# Worked Problems: Nanobody Substitutions Against an XRE-Family Antidote Protein

The target is a plasmid maintenance system antidote protein of the XRE family, from Geovibrionaceae.

Target sequence: MFDRSKITRELSHPGEILKDIYIADTPGLTQQKLAYALGVSFRTINQICNKHRGVTPEVAVRLAKYFNTSPELWLNLQMSYDLQKAERTVDVSNIKPMAV

Starting nanobody, the first parent sequence, numbered sequentially along the chain: QVQLQESGGGLVQPGGSLRLSCAASGDFDDFFRYGWYRQAPGHQRELVAVKTDLRPPTYTESVKGRFTISRDNARKMVYLQMNSLKPEDTAVYYCNAYVTQRVGGFLGILKYWGQGTQVTVSS

Backbone model:
Amino acid sequence: MFDRSKITRELSHPGEILKDIYIADTPGLTQQKLAYALGVSFRTINQICNKHRGVTPEVAVRLAKYFNTSPELWLNLQMSYDLQKAERTVDVSNIKPMAV
Amino acid sequence: QVQLQESGGGLVQPGGSLRLSCAASGDFDDFFRYGWYRQAPGHQRELVAVKTDLRPPTYTESVKGRFTISRDNARKMVYLQMNSLKPEDTAVYYCNAYVTQRVGGFLGILKYWGQGTQVTVSS
């Protein structure tokens, strides 16, 4: 029951959700404090928040523990973002569907 | 394709009440996070109240105990009940929402802003 062609805007990167919801909605939390709490580098958190780095399964598990979410929240956001981008940029016009 | 439209603003006396509504239209599944922000002339937009499902709402300190955020999931509506209004609450109030969309069985999220509704508490 899904039609990706109806979604014309760029989907939110998991880094936007991390920065603009989970960090922003938590009083006193900064990217540096989050990186320390997760046991990852500041650069890792900063690049995710700026959409320069994706969320890996390891980081998803750490975010899920800290924010009391599922790891799948973060991975599904990453996959949806990446799939949308690939469908818009990858040229498949020369690939013929397998006959069924 | 999703639009947010605020209503319910207006002029009110100090101590009065208003209820702001935000109607979300278009093709989406549900609210992931919703909220209200406000901007007074000469000031930056500030958070008023935000809510993510399953977490308690976050309110800016100056409105705690006076404002209540809520939603009607069936009607795709977000509300802000504003009681005990003060002149310093005068601002344009903006609805903000992150909404969910199904993407091949996976979660997709998009952010939207409304165009704002003026609330004026007479001085």

Everything below is computed, not measured: the structures are predicted, and each verdict rests on how a structure prediction model scores the interface, with no assay behind it.

## 1. Y98I + K111D

Problem: Assess whether Y98I + K111D, both in CDR3, turns the parent sequence into a better or a worse binder.

Solution: A much worse binder, by prediction. In the parent sequence, the binder's Tyr98 packs against the target's Ile17 and Ile21. Lys111 makes a backbone hydrogen bond to the target's Arg9 and a salt bridge with its Glu16. In the variant neither new residue is placed reliably, so no replacement contacts can be read. Asp111 would probably repel Glu16 where lysine attracted it, but the two substitutions cannot be separated. The parent sequence stays.

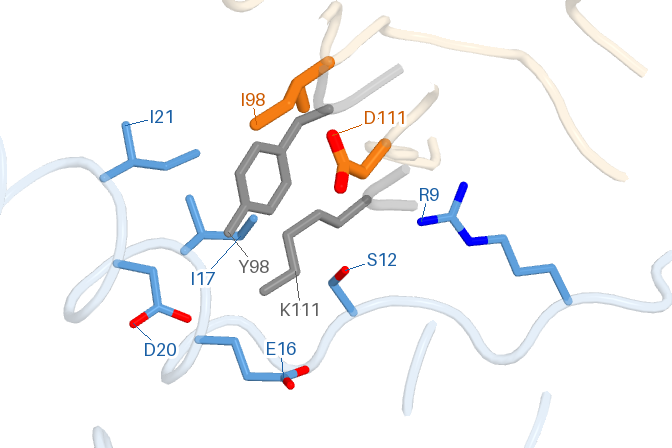
Close-up of Y98I + K111D with the target's Arg9, Ser12, Glu16, Ile17, Asp20 and Ile21; the old side chains are gray, the new ones orange and the target's residues blue. The close-ups each come from a single predicted structure, whose polar contacts are dashed; some don't hold up in repeat predictions, and the text doesn't count them.

## 2. R33E + Q101R

Problem: Should R33E (CDR1) + Q101R (CDR3) go into the affinity-maturation round?

Solution: No; the pair is predicted to weaken binding. The binder's Arg33 packs on the target's Ile21 and forms a salt bridge with Asp25. Glu33 still reaches Ile21 but now sets a negative charge near that aspartate, a likely reason for the loss. Arg101 does gain packing on the target's Phe2 and Ile7, where Gln101 only grazed Ile7, yet the variant falls short overall. The parent sequence is unchanged.

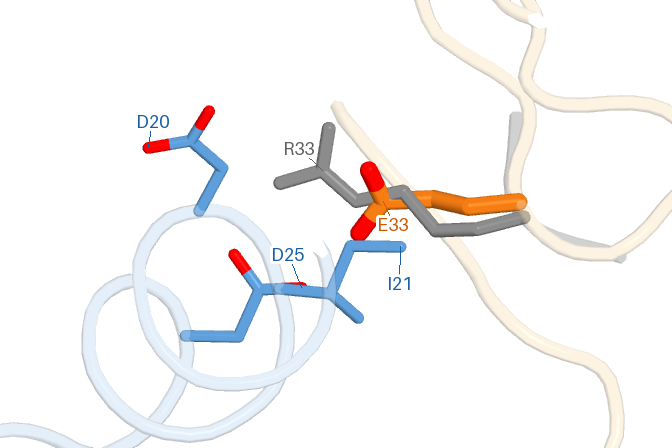
Close-up of R33E with the target's Asp20, Ile21 and Asp25.

## 3. R102K + I109S

Problem: Would the R102K + I109S variant, changed twice in CDR3, outcompete the parent sequence for the target?

Solution: No, it would plausibly lose by a wide margin, according to the prediction. The binder's Ile109 packs on the target's Ser12, Ile17 and Leu77 while its backbone hydrogen-bonds to Ser12. Ser109 keeps the backbone bonds but loses all the packing, probably because its side chain is small and polar. Lys102 gives up a faint touch on Ile7, and Phe32 lets go of Tyr22. Tyr98 gains packing on Glu16 and a hydrogen bond to Asp20, which does not rescue the variant. The parent sequence stays.

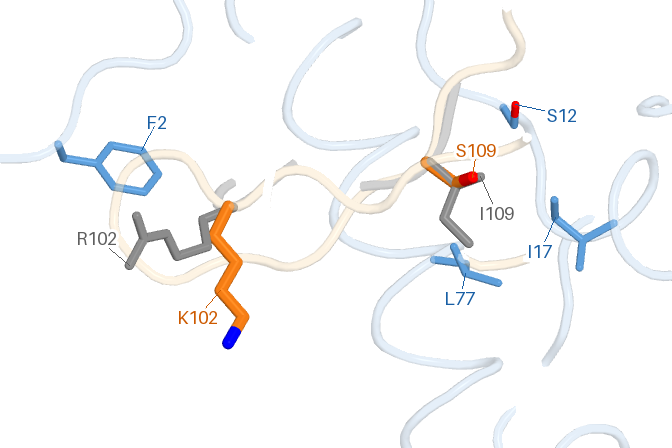
Close-up of I109S + R102K with the target's Phe2, Ser12, Ile17 and Leu77.

## 4. F106L + L107W

Problem: True or false: with F106L + L107W, both in CDR3, the binder no longer binds the target as well as the parent sequence.

Solution: False; it is predicted to bind better. Leu106 keeps the packing on the target's Met79 that Phe106 had. Leu107 packs only on Leu77, with a backbone hydrogen bond to Ser80; Trp107 packs on Leu73, Asn76 and Leu77, and its backbone bonds to both Asn76 and Ser80. The larger aromatic side chain probably covers more of this surface. The gain comes even though Lys111 loses its salt bridge with Glu16. Both substitutions are carried forward into a new parent sequence.

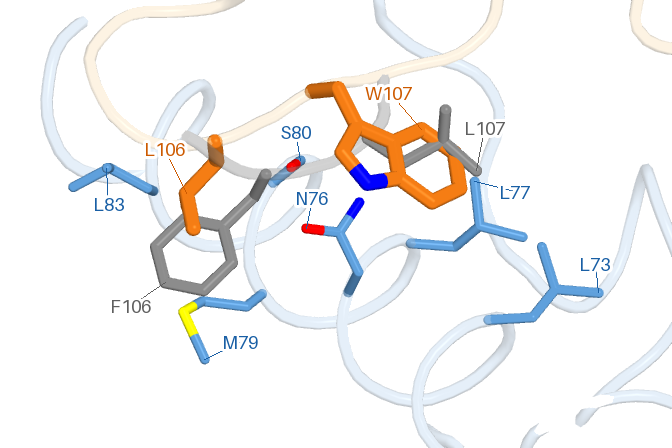
Close-up of L107W + F106L with the target's Leu73, Asn76, Leu77, Met79, Ser80 and Leu83.

## 5. T58S + L110R

Problem: Does T58S (CDR2) + L110R (CDR3) turn the parent sequence into a better or a worse binder?

Solution: A worse binder, by prediction. The binder's Thr58 hydrogen-bonds through its side chain to the backbone of the target's Asp25; Ser58 makes no steady contact. Leu110 packs on Arg9 and Leu11. Arg110 loses Leu11 and, though it gains a hydrogen bond to the backbone of Glu10, it brings a second positive charge up to Arg9, which is probably unfavorable. Lys111 also loses its backbone bond to Arg9, while Leu106 gains packing on Ser80. The parent sequence stays.

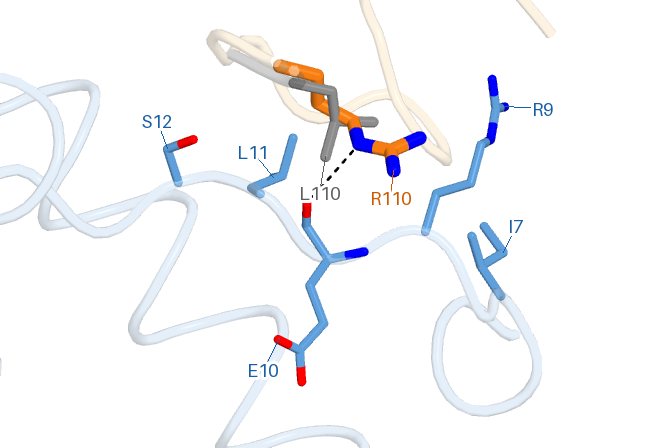
Close-up of L110R with the target's Ile7, Arg9, Glu10, Leu11 and Ser12.

## 6. R33N + T58M

Problem: Should R33N (CDR1) + T58M (CDR2) go into the affinity-maturation round?

Solution: Optional; predicted binding is about the same. Asn33 still packs on the target's Ile21 but, being uncharged, loses the salt bridge with Asp25. Met58 exchanges Thr58's hydrogen bond to the Asp25 backbone for packing on Asp25 and Pro27, and the binder's Thr52 picks up a hydrogen bond to Asp25. These new contacts may offset the lost ones. With no gain, the pair is not carried forward.

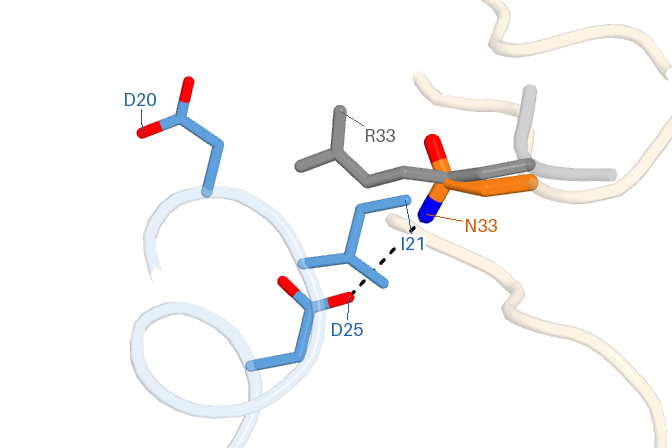
Close-up of R33N with the target's Asp20, Ile21 and Asp25.

## 7. R55T + L106D

Problem: Would the R55T (CDR2) + L106D (CDR3) variant outcompete the parent sequence for the target?

Solution: No, the prediction has it losing heavily. The binder's Arg55 packs on the target's Tyr22 and hydrogen-bonds to Thr26; Thr55 does neither. Asp106 still packs on Met79, as Leu106 did, but a charged side chain is probably a poor partner for that greasy residue. Lys111 regains its salt bridge with Glu16, which is not enough to compensate. Which substitution costs more is unresolved. The parent sequence stays.

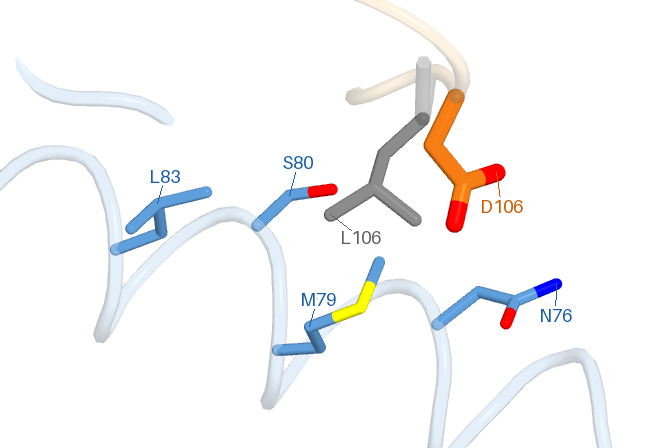
Close-up of L106D with the target's Asn76, Met79, Ser80 and Leu83.

## 8. F32W + Y98F

Problem: True or false: with F32W (CDR1) + Y98F (CDR3), the binder no longer binds the target as well as the parent sequence.

Solution: True; it is predicted to bind less well. Little changes at the substituted positions themselves. Trp32 packs on the target's Ile17, Ile21, Tyr22 and Leu73, just as Phe32 did, and Phe98 keeps Tyr98's packing on Ile17 and Ile21. The losses lie elsewhere: Arg55 drops its hydrogen bond to Thr26, and Ile109 no longer packs on Ile17, while Leu106 gains Ser80. Why these swaps would disturb those neighbors is not evident from the contacts. The parent sequence is retained.

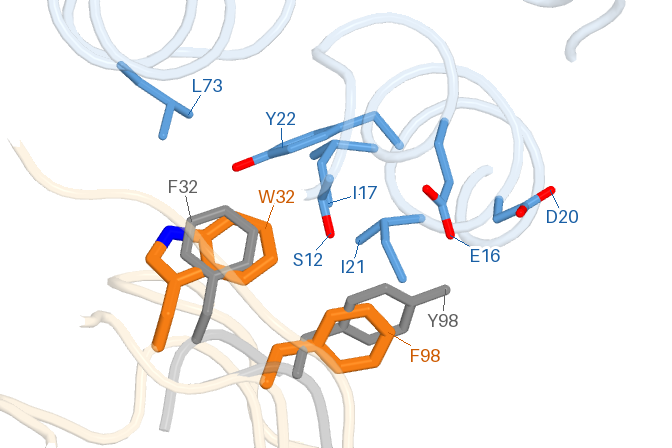
Close-up of F32W + Y98F with the target's Ser12, Glu16, Ile17, Asp20, Ile21, Tyr22 and Leu73.

## 9. V103P + L110P

Problem: Does V103P + L110P, two prolines in CDR3, turn the parent sequence into a better or a worse binder?

Solution: Neither; the prediction calls it comparable. Val103 packs on the target's Leu11, whereas Pro103 packs on Ile7. Pro110 keeps Leu110's packing on Arg9 but not on Leu11, and Lys111 loses its backbone bond to Arg9. In return, Gln101 hydrogen-bonds to Arg9 and Leu106 packs on Ser80 and Leu83. Gains and losses seem to balance. The parent sequence stays.

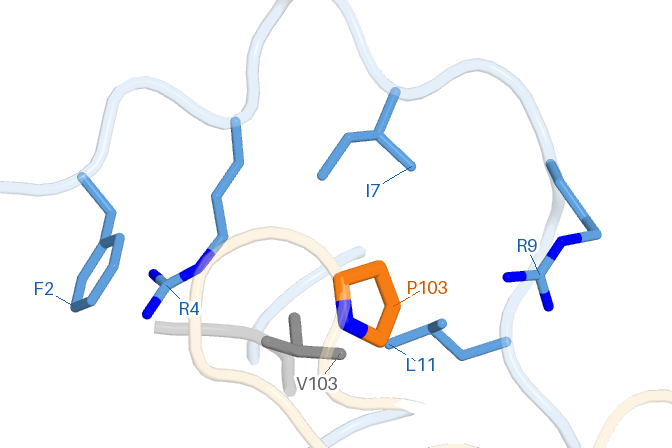
Close-up of V103P with the target's Phe2, Arg4, Ile7, Arg9 and Leu11.

## 10. V50R + W107Q

Problem: Should V50R (CDR2) + W107Q (CDR3) go into the affinity-maturation round?

Solution: Optional; binding is predicted to be about the same. Val50 only grazes the target's Asp25, while Arg50 forms a salt bridge with it and a hydrogen bond to the backbone of Ala24. Gln107 keeps the backbone bond to Ser80 but loses the one to Asn76 and all of Trp107's packing on Leu73, Asn76 and Leu77. Arg33 gains a hydrogen bond to the Asp20 backbone, Leu106 gains Ser80, and Phe32 loses Leu73. The new charge pairing may be paying for the lost aromatic packing. The parent sequence stays.

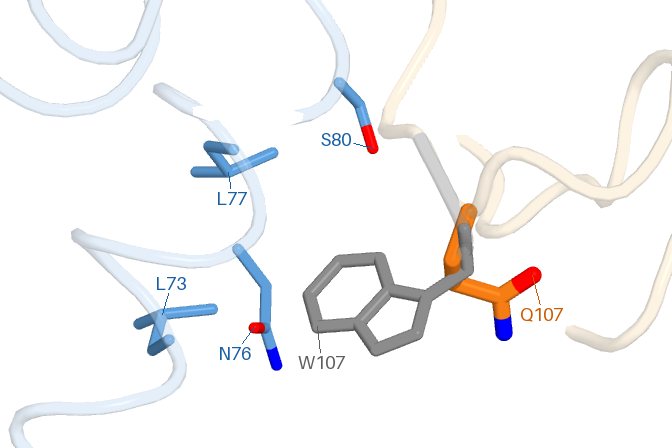
Close-up of W107Q with the target's Leu73, Asn76, Leu77 and Ser80.

## 11. R102E + G108I

Problem: Would the R102E + G108I variant, changed twice in CDR3, outcompete the parent sequence for the target?

Solution: No, it is predicted to fall far behind. Gly108 merely brushes the target's Leu11 and Ser80. Ile108 packs on Ile7 and Leu11, but Val103 and Leu110 both lose their packing on Leu11, so the bulkier side chain probably displaces its own neighbors. Glu102 also loses the slight touch that Arg102 had on Ile7. The parent sequence stays.

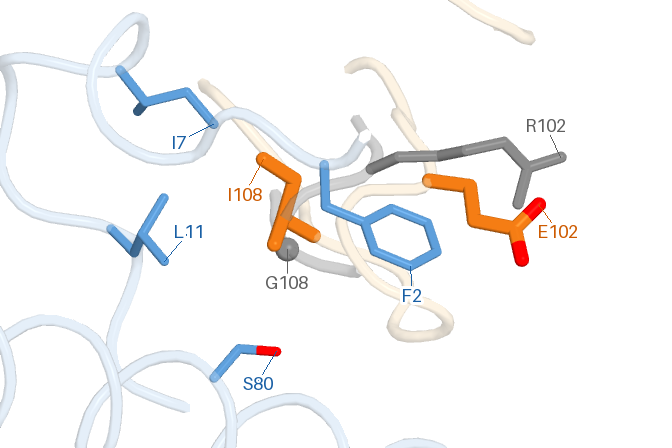
Close-up of G108I + R102E with the target's Phe2, Ile7, Leu11 and Ser80.

## 12. R55N + G105D

Problem: True or false: with R55N (CDR2) + G105D (CDR3), the binder no longer binds the target as well as the parent sequence.

Solution: True; predicted binding is weaker. Arg55 packs on the target's Tyr22 and hydrogen-bonds to Thr26. Asn55 holds neither contact, probably because it is too short. Asp105 only skims Arg4, as Gly105 did, so it adds little that is visible. Lys111 regains its salt bridge with Glu16, again without rescuing the variant. The parent sequence stays.

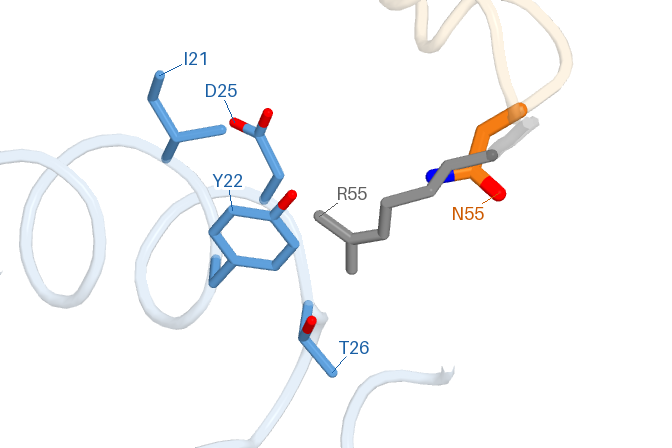
Close-up of R55N with the target's Ile21, Tyr22, Asp25 and Thr26.

## 13. R33I + T58K

Problem: Does R33I (CDR1) + T58K (CDR2) turn the parent sequence into a better or a worse binder?

Solution: A much worse binder, by prediction. Ile33 keeps the packing on the target's Ile21 but, lacking a charge, cannot keep Arg33's salt bridge with Asp25. Lys58 loses Thr58's hydrogen bond to the Asp25 backbone and only skims Ala24 and Asp25. R33N + T58M gave up the same two bonds and held even, but there Met58 and Thr52 made new contacts; here none appear. The parent sequence stays.

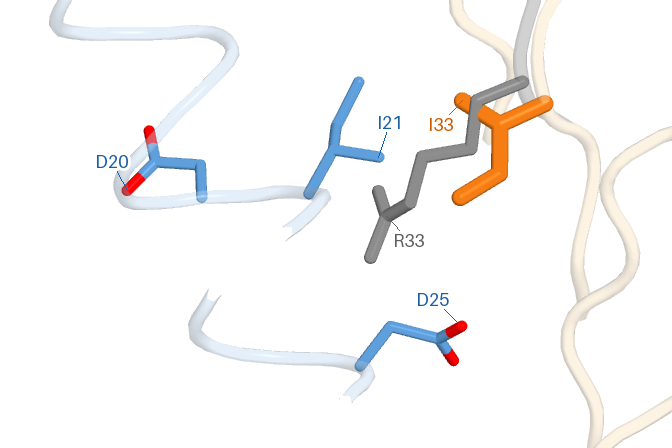
Close-up of R33I with the target's Asp20, Ile21 and Asp25.

## 14. L54N + I109V

Problem: Should L54N (CDR2) + I109V (CDR3) go into the affinity-maturation round?

Solution: Yes; the pair is predicted to improve binding. The contacts do not show why. Residue 54 has no steady contact with the target as either leucine or asparagine. Val109 keeps Ile109's packing on the target's Ile17 and Leu77 and one backbone hydrogen bond to Ser12, but loses the backbone-to-backbone bond and the packing on Ser12. Both substitutions are carried forward into a new parent sequence, with the credit undivided.

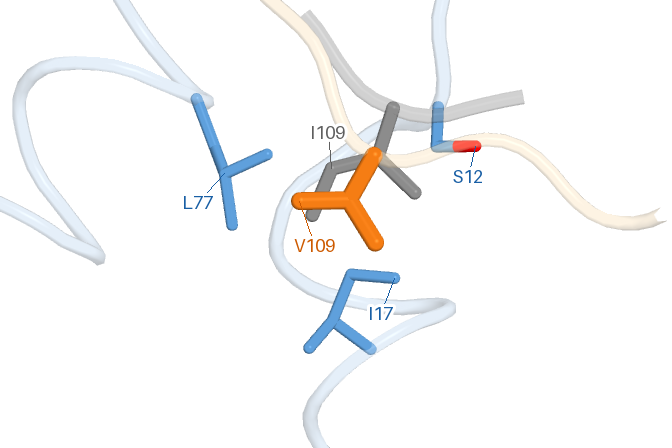
Close-up of I109V with the target's Ser12, Ile17 and Leu77.

## 15. V103T + L106I

Problem: Would the V103T + L106I variant, changed twice in CDR3, outcompete the parent sequence for the target?

Solution: No, it would plausibly lose, on the prediction. Val103 packs on the target's Leu11; the more polar Thr103 turns to Arg4 instead, packing on it and hydrogen-bonding to it. Leu106 packs on Leu11, Leu83 and Gln84, while Ile106 packs on Met79 and Ser80. Trp107 and Val109 gain contacts with Leu73 and Ser12. However, Arg55, Thr58 and Gly104 lose their hydrogen bonds to Thr26, Asp25 and Arg4, and this wider loss probably matters most. The parent sequence stays.

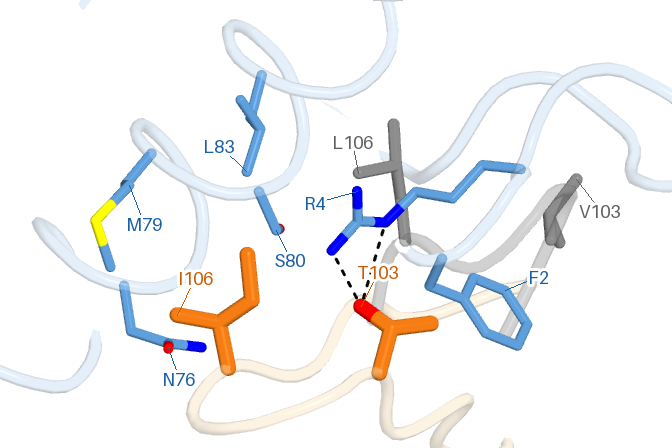
Close-up of L106I + V103T, the old binder laid onto the new pose, with the target's Phe2, Arg4, Asn76, Met79, Ser80 and Leu83.

## 16. T52M + G108A

Problem: True or false: with T52M (CDR2) + G108A (CDR3), the binder no longer binds the target as well as the parent sequence.

Solution: False; it is predicted to bind better. Thr52 only grazes the target's Ile21, Tyr22 and Asp25, whereas Met52 packs on Tyr22, probably because it is longer and more hydrophobic. Ala108 trades a light touch on Leu77 for one on Leu11. Elsewhere, Tyr98 gains a hydrogen bond to Glu16, Val103 gains Ile7 and Leu106 gains Ser80, while Arg55 stops packing on Tyr22 and Leu106 loses Gln84. Both substitutions are carried forward into a new parent sequence.

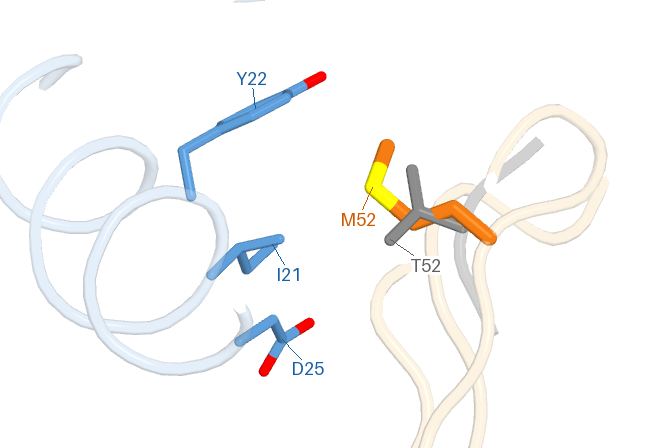
Close-up of T52M with the target's Ile21, Tyr22 and Asp25.

## 17. L106F + W107H

Problem: Does L106F + W107H, both in CDR3, turn the parent sequence into a better or a worse binder?

Solution: A much worse binder, by prediction. Phe106 keeps Leu106's packing on the target's Arg4 and Ser80 and adds Leu83, but loses Leu11. His107 retains the backbone bond to Ser80 and none of Trp107's packing on Leu73, Asn76 and Leu77, probably because it is smaller and more polar. Tyr112 also comes away from Arg9. The parent sequence stays.

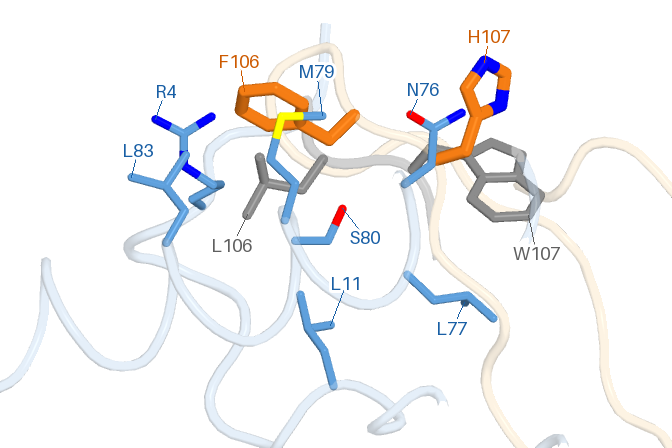
Close-up of L106F + W107H with the target's Arg4, Leu11, Asn76, Leu77, Met79, Ser80 and Leu83.

## 18. W107L + V109I

Problem: Should W107L + V109I, which restores the starting residues at two CDR3 positions, go into the affinity-maturation round?

Solution: No; it is predicted to weaken binding. Leu107 keeps the backbone bond to the target's Ser80 but packs only on Asn76, losing Leu73 and Leu77, as expected of a smaller side chain. Ile109 makes the same contacts as Val109: packing on Ile17 and Leu77, and a backbone bond to Ser12. Tyr112 loses its packing on Arg9, and Leu106 gains Leu83. The parent sequence stays.

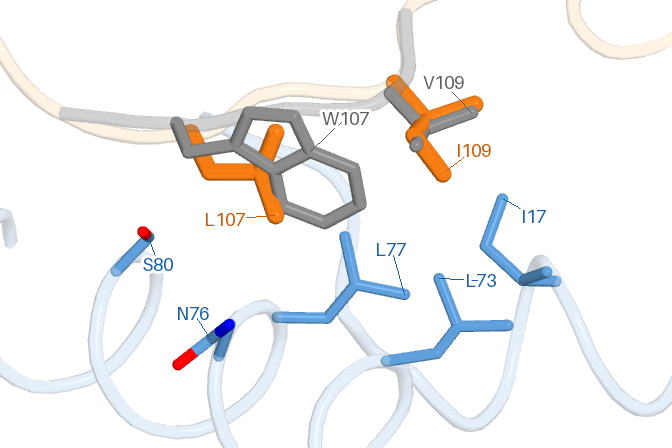
Close-up of W107L + V109I with the target's Ile17, Leu73, Asn76, Leu77 and Ser80.

## 19. R55G + V103A

Problem: Would the R55G (CDR2) + V103A (CDR3) variant outcompete the parent sequence for the target?

Solution: No, the prediction puts it far behind. Gly55 has no side chain to keep Arg55's hydrogen bond to the target's Thr26. Ala103 only skims Arg4, Ile7 and Leu11, where Val103 packs on the last two, probably because it is too small. Gly104 loses its backbone bond to Arg4, and Leu106 loses Arg4 and Leu11. New packing by Met52 on Ile21, Leu106 on Met79 and Ala108 on Leu11 does not make up for this. The parent sequence stays.

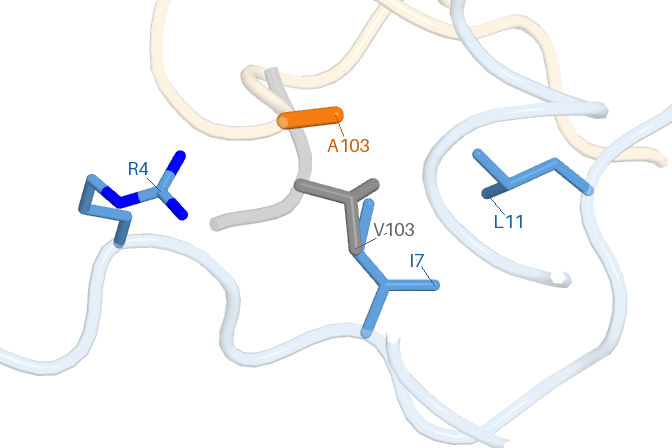
Close-up of V103A with the target's Arg4, Ile7 and Leu11.

## The final design

The best design overall is the parent sequence that came out of problem 16. It carries T52M, L54N, F106L, L107W, G108A and I109V, and is predicted to bind far better than the starting nanobody.

Final nanobody sequence: QVQLQESGGGLVQPGGSLRLSCAASGDFDDFFRYGWYRQAPGHQRELVAVKMDNRPPTYTESVKGRFTISRDNARKMVYLQMNSLKPEDTAVYYCNAYVTQRVGGLWAVLKYWGQGTQVTVSS

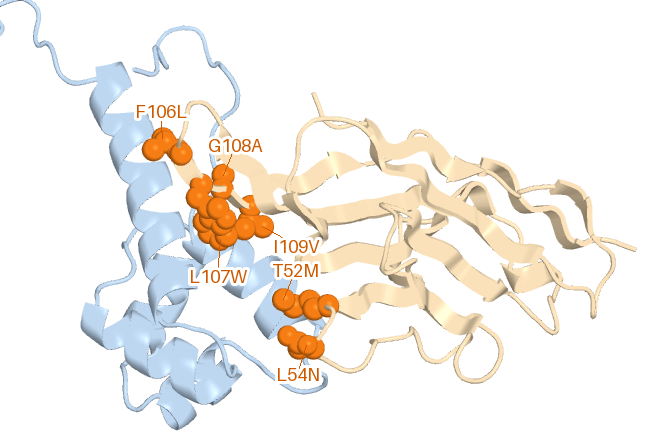
The whole final complex, with the target in pale blue, the binder in pale orange and the side chains that differ from the start shown as orange spheres.

## What this target wants from a binder

Substitutions came in pairs, so these lessons are what the predictions favor, not proven rules.

The target's Ile17, Ile21, Tyr22, Leu73 and Leu77 call for hydrophobic and aromatic side chains. Phe32, Tyr98 and Met52 serve the first three, and Phe32 also reaches Leu73. At 107, tryptophan looks best: leucine and histidine came with losses, though glutamine held even beside V50R. At 109, a branched aliphatic residue fits, valine perhaps better than isoleucine; serine came with a large loss.

Near Asp25, the predictions favor a positive charge at 33 and disfavor a negative one. Asparagine held even there alongside T58M. Thr58 adds a useful hydrogen bond. Arg55 deserves keeping, since threonine, asparagine and glycine all arrived with losses.

Around Ile7 and Leu11, Val103 suits the surface. Proline was tolerated there with L110P, but threonine and alanine came in losing pairs. Leu106 outlasted aspartate, isoleucine and phenylalanine. Position 108 appears to want a small residue: alanine was accepted, while isoleucine crowded its neighbors.

Beside Arg9, avoid adding positive charge at 110. At 111, avoid aspartate near Glu16, although the lysine's salt bridge there seems dispensable, since the final design does without it.